# Side-chain requirements of a minibinder against a DUF1659 protein

The target is a DUF1659 domain-containing protein from Eubacteriaceae, or possibly one domain of it: MAVEANIISTKMQLKLNTGLDEKGKEIIKTKTYSNVKPDAKDQVIYDIASSLAVLQQHDLEEIHRVNDTILISME

The starting design is a helical minibinder of 93 residues: EEEDEDEEDERRAREFLKFVKKEVKEWMERYEDAKKKGDSEKARLLLEKLRAIKAAIEFILKKLPELLGADVVDSVKDELEEFMERLEKLLKR

In silico complex, binder last:
């Protein structure tokens, strides 16, 4: 039995450094942009997320691509 | 089939447009607030930030079809350009 993985939805997340807590640990806030094309290239996501960081108040720490993947039997 | 994909692309673009307009509007409100309070230095810095935001949005518009879909850009492009024209007028004052 063969199994195939299909990406059914994609979102991108910007991990933003909002400062430090009382113990000096970084506080990370996540901004999520839903409904990205599942076949969007990683480079495009990165470039747009980097440009979106300009709209943010906080420093951009990380850019995440989140895929929801269905596993189906191909018999 | 193709129509279902176009509807999804348009939905993605409108959600993205809504996010962008919300973020820019918050920065514009901060600028207007600084002007009201007479904080000229803060208002000047916020105006410089708004100029950077305009440039970032112009870049995003060029790349948006690759993120959301080619046909999608045309459907929301006019709304975003109109918004950008309002921003440009603010920057000229």
């Amino acid at each position: 039995m063969a199994v195939e993985a299909n990406i059914i939805s994609t979102k991108m997340q910007l991990k933003l450094n909002t400062g430090l807590d009382e113990k000096g640990k970084e506080i990370i806030k996540t901004k999520t942009y839903s409904n990205v094309k599942p076949d969007a290239k990683d480079q495009v996501i990165y470039d747009i997320a980097s440009s979106l960081a300009v709209l943010q108040q906080h420093d951009l720490e990380e850019i995440h691509r989140v895929n929801d993947t269905i596993l189906i039997s191909m018999e | 089939e193709e129509e279902d994909e176009d509807e999804e692309d348009e939905r993605r673009a409108r959600e993205f447009l809504k996010f962008v307009k919300k973020e820019v509007k918050e920065w514009m409100e901060r600028y207007e607030d600084a002007k009201k309070k007479g904080d000229s230095e803060k208002a000047r810095l916020l105006l410089e930030k708004l100029r950077a935001i305009k440039a970032a949005i112009e870049f995003i518009l060029k790349k948006l079809p690759e993120l959301l879909g080619a046909d999608v850009v045309d459907s929301v492009k006019d709304e975003l350009e109109e918004f950008m024209e309002r921003l440009e007028k603010l920057l000229k004052r």

The site on the target comprises a helical face (V44, I45, D47, I48, S51, L52, V54, L55), strand residues (M12, K31 to S34) and loops (N35, V36, K37, A40, Q56, Q57). Helices 1 and 2 of the binder lie against it.

All structures here are generated by a model, and all effects on binding are computed from them rather than measured. Mutations are always in the binder, and each candidate is compared with the baseline, the best design up to that point.

## The margins of the site

The first candidate, A52G, removes a helix 2 methyl group that only grazes target V54. In a word, the predicted effect is neutral. Glycine stays just as loosely in touch with V54, suggesting that the methyl contributes little.

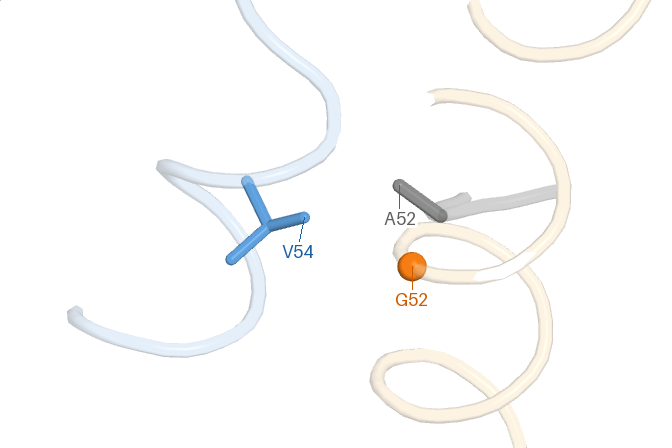
A52G beside target V54, with the old side chain in gray, the new one in orange and target residues in blue. Only one of the repeated predictions is pictured each time, with dashes for its possible hydrogen bonds; the text counts only contacts that most of the models share.

R12N shortens a helix 1 arginine that rests against target N35. With this mutation, predicted affinity holds steady. The asparagine only brushes target S34 and N35, so the arginine's packing appears dispensable.

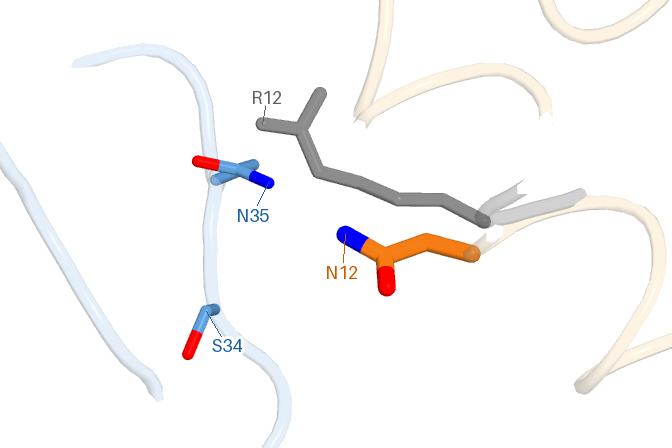
R12N near target S34 and N35, with the old binder superimposed on the new pose.

R12I/E66F replaces the same arginine together with a helix 2 glutamate that lies against target V44. According to the model, the pair likely has little effect on binding. I12 packs against N35 and F66 against V44, so the greater hydrophobicity brings no new partners.

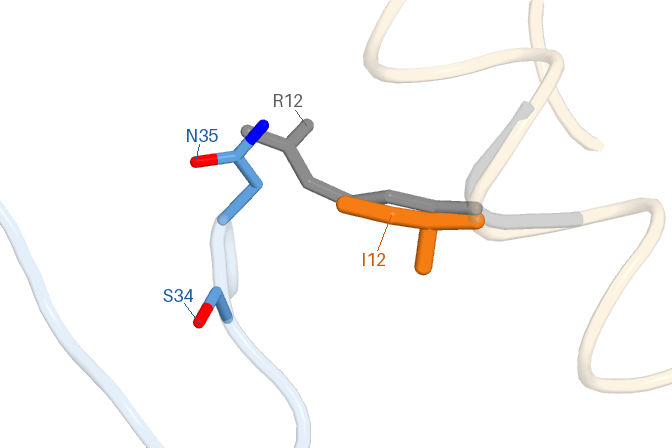
R12I near target S34 and N35, with the old binder superimposed on the new pose.

## The end of helix 2

L67I alters a leucine nestled among target M12, V36, I45 and I48, whose backbone also hydrogen-bonds to that of target K37. The result is predicted parity in affinity. Isoleucine keeps V36, I48 and the backbone bond, and exchanges M12 and I45 for A40. The pocket seems to accept either aliphatic shape.

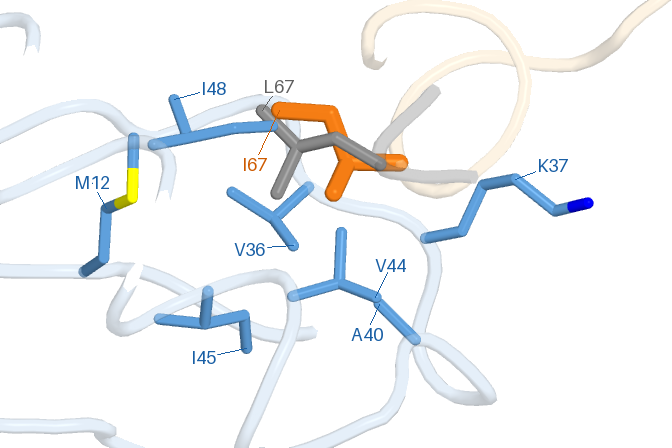
L67I among target M12, V36, K37, A40, V44, I45 and I48.

E66L changes, on its own, the glutamate lying against target V44. The model classes it as affinity-neutral. Leucine makes the same contact, which the glutamate's methylene groups may already supply adequately.

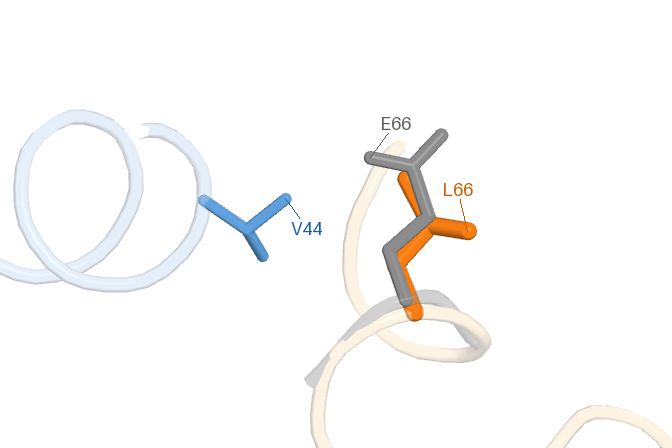
E66L beside target V44.

L67Q places an amide where leucine meets target M12, V36, I45 and I48. In short, predicted binding is far worse. The model cannot place the binder with confidence, so no new contacts can be described. Since isoleucine is tolerated, polarity is the likely cause: burying an amide among hydrocarbon side chains strips away its water without offering replacement hydrogen bonds.

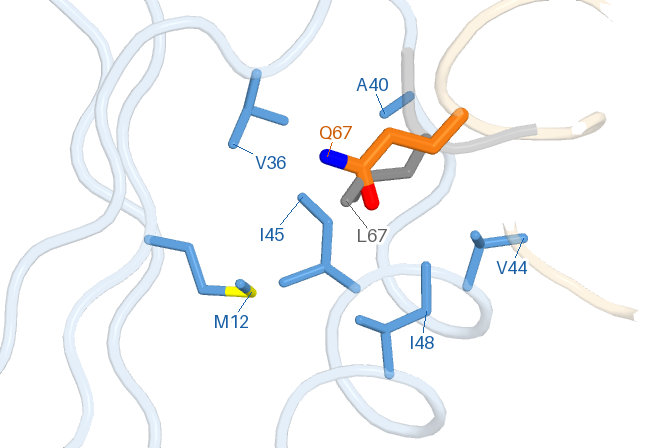
L67Q with target M12, V36, A40, V44, I45 and I48.

D33E/E66Y combines a change at a helix 1 aspartate lacking stable target contacts with another replacement of the glutamate at target V44. Modelled affinity stays about level. E33 finds no steady partner, and Y66 again lies on V44. Elsewhere, binder F19 reaches target L55, while binder W27 loses its hydrogen bond to the L55 backbone. These shifts may offset each other, and the starting design remains the baseline.

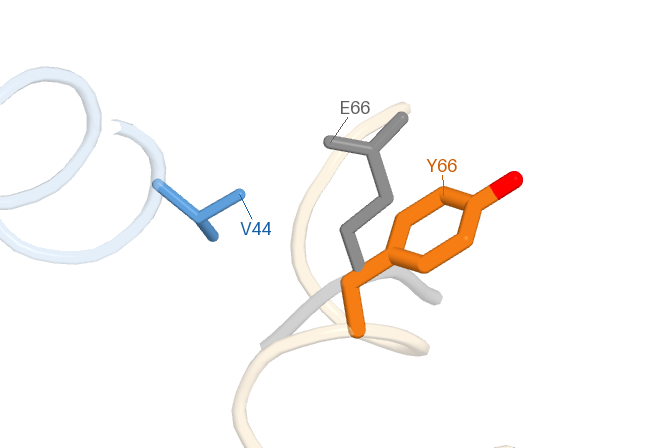
E66Y beside target V44.

## The strand and its adjoining loops

F19R replaces a helix 1 phenylalanine that packs against target Y33. The model indicates that it likely enhances binding. Arginine retains the Y33 contact and adds a hydrogen bond to the backbone of target T32. Further along the helix, binder E23 gains a hydrogen bond to target Q56, and binder V24 meets target L55. Arginine plausibly suits this strand because it can lie along an aromatic ring while donating to an exposed backbone carbonyl. F19R enters the baseline.

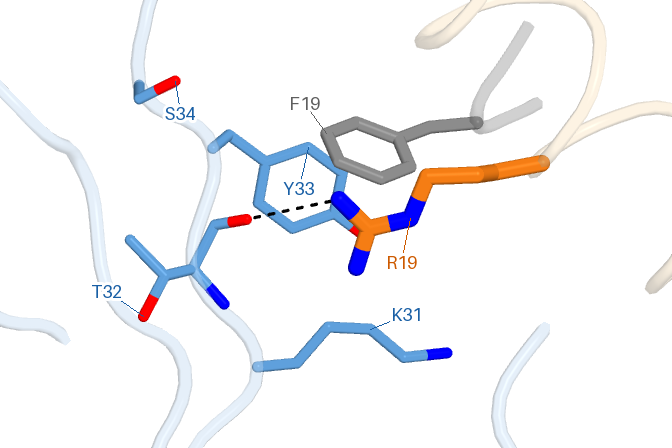
F19R against target K31, T32, Y33 and S34.

R12N now returns in the F19R background, where the arginine at position 12 still rests on target N35. This time the prediction is a gain in affinity. N12 both packs against N35 and hydrogen-bonds to it, and binder D9 forms a salt bridge with target K37. The same mutation was neutral earlier, so R19 may seat helix 1 in a way that lets the short amide reach its partner. R12N is carried forward.

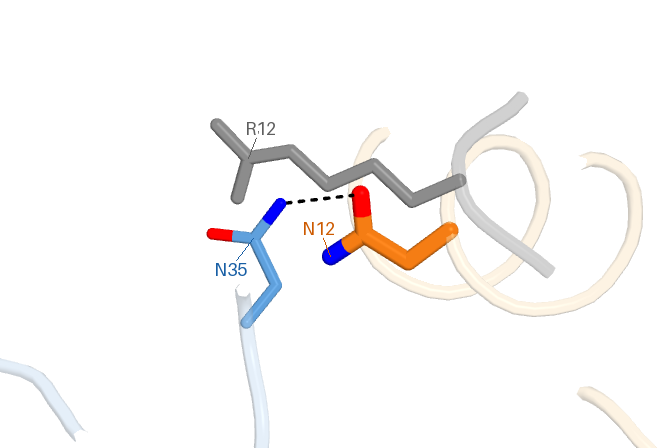
R12N beside target N35.

D9Q/L68Q alters the aspartate paired with target K37 and a helix 2 leucine that skims target N35, V36 and K37. The computed verdict is affinity-neutral. Q9 gives up the salt bridge and only grazes N35, whereas Q68 packs against N35 and hydrogen-bonds to it. Binder I57 also reaches target L55, while binder R19 loses its packing on Y33. Gains and losses may cancel, but the two mutations cannot be assessed separately.

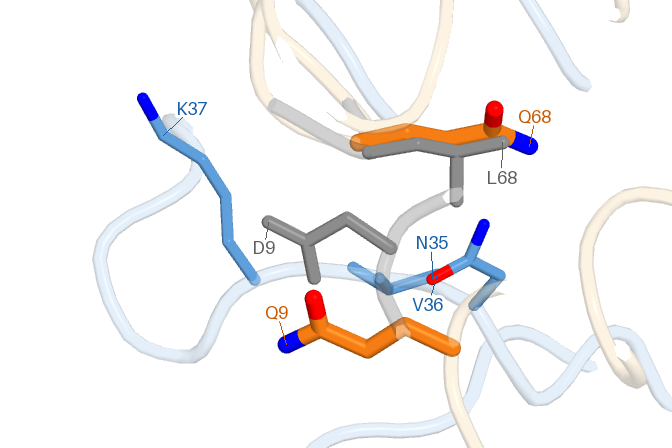
L68Q and D9Q near target N35, V36 and K37.

E23D/L68F changes the same loosely engaged leucine and shortens a glutamate that, in this baseline, forms a salt bridge with target K31, packs on L55 and hydrogen-bonds to Q56. Put briefly, predicted binding is better. D23 preserves all of these interactions, and F68 packs against target N35, although binder L67 loses touch with target M12. The ring may cover the loop more fully, and the shorter acid may cost less flexibility to fix in place, but neither is tested alone. Both mutations join the baseline.

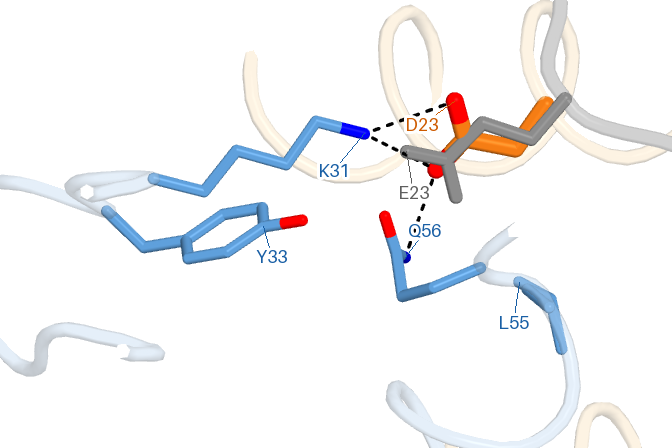
E23D among target K31, Y33, L55 and Q56.

## Along the target helix and beyond it

E66Q removes the charge from the glutamate lying against target V44. Predicted affinity is essentially unchanged. Glutamine keeps the contact, consistent with a position that is indifferent to charge.

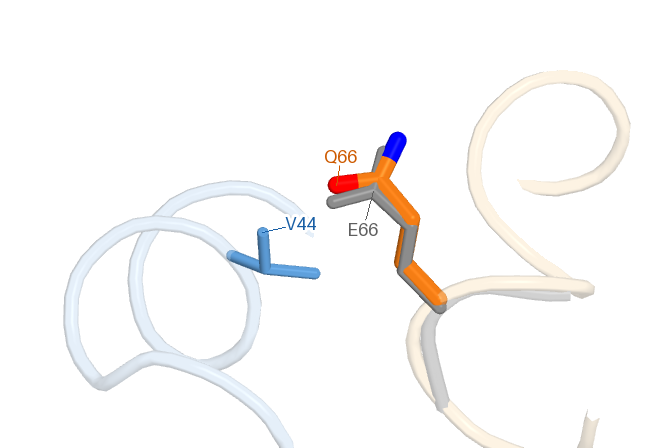
E66Q beside target V44.

A52Q lengthens the alanine that grazes target V54. By the model's account, binding is probably unaffected. Glutamine engages V54 no more closely than alanine or glycine, suggesting that this position lies at the rim of the interface.

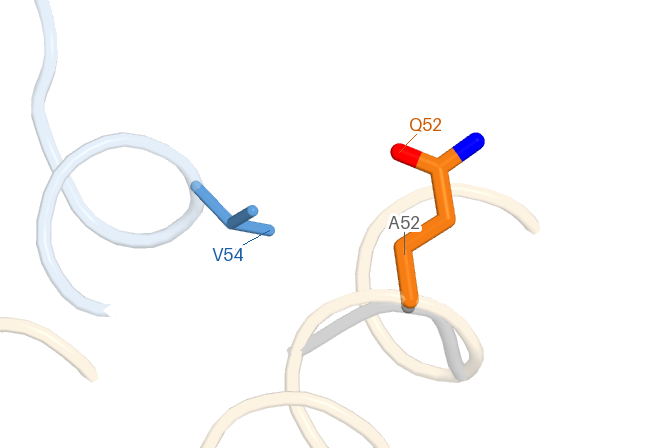
A52Q beside target V54.

F59I replaces a helix 2 phenylalanine that rests on target D47. The candidate is at predicted parity with the baseline. Isoleucine packs against target S51 instead, while binder K63 moves onto D47 and forms a salt bridge. Removing the ring may give the lysine access, with the ion pair merely compensating for lost packing.

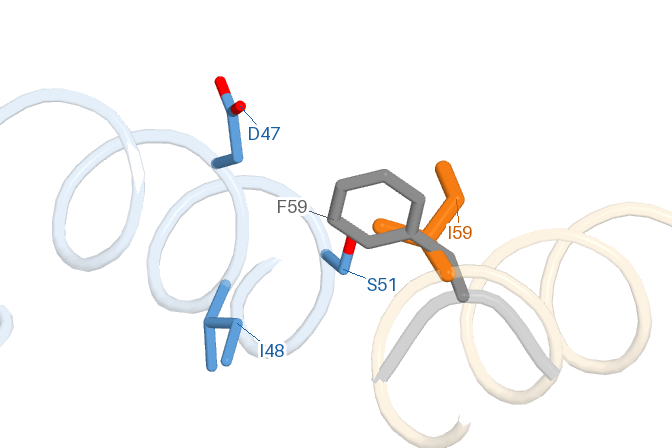
F59I near target D47, I48 and S51.

R86E reverses the charge of a helix 3 residue that has no lasting contact with the target. The model rates it affinity-neutral. Glutamate makes no stable contact either, so this position is probably too remote to matter.

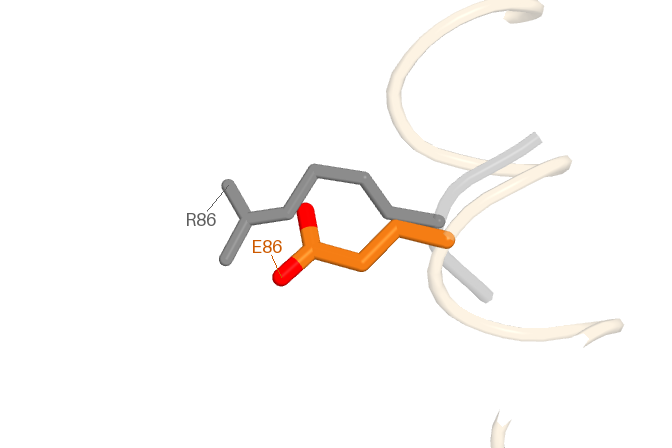
R86E, with no target residue close enough to be drawn.

D23Q/F59L changes the aspartate that engages target K31, L55 and Q56, along with the phenylalanine on target D47. The predicted outcome is, in a word, neutral. Q23 keeps L55 and Q56 but loses the K31 salt bridge, and L59 packs against D47 and I48. Binder K63 again packs and pairs with D47, binder L67 reaches target V44, and binder V24 leaves target L55. One ion pair may be standing in for another, and the baseline is retained.

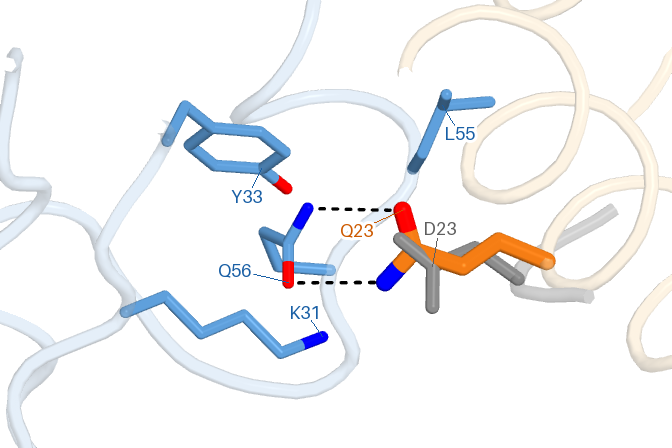
D23Q among target K31, Y33, L55 and Q56.

## The interface as a whole

The best design carries R12N/F19R/E23D/L68F: EEEDEDEEDERNAREFLKRVKKDVKEWMERYEDAKKKGDSEKARLLLEKLRAIKAAIEFILKKLPELFGADVVDSVKDELEEFMERLEKLLKR

Its predicted binding is far better than that of the starting design, and the interface is modelled with confidence.

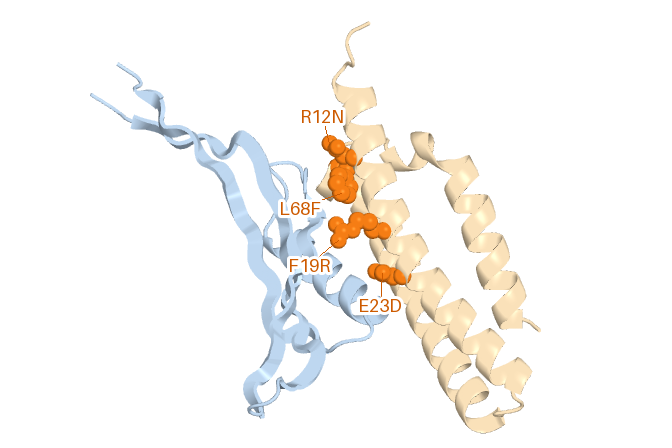
The final complex, with the target in pale blue, the binder in pale orange and side chains that differ from the start as orange spheres.

The predictions favor a hydrophobic center bordered by well-placed polar groups. Binder position 67 needs a nonpolar side chain, leucine or isoleucine, against target V36 and I48, with its backbone bonded to K37. Binder F16, V20, V24, W27, I53, A56 and I60 cover the target surface formed by Y33, S51, L52, V54, L55 and Q57, while binder W27 and K49 hydrogen-bond to the backbone of L55 and V54, respectively. These residues are never mutated, so their importance is inferred from contacts alone.

Along the strand and loops, the model favors arginine at binder position 19 for target T32 and Y33 and, with that arginine present, asparagine at 12 for target N35. Aspartate at 23, facing target K31 and Q56, and phenylalanine at 68, facing N35, are favored as a pair. Binder E5 and D9 complement target K37, although neither acid is shown to be essential.

Binder positions 52, 59, 66 and 86 accept every replacement tried without predicted benefit, and extra hydrophobic bulk beside target V44 appears to bring nothing. The clearest thing to avoid is a polar side chain such as glutamine at position 67, in the target's hydrophobic pocket.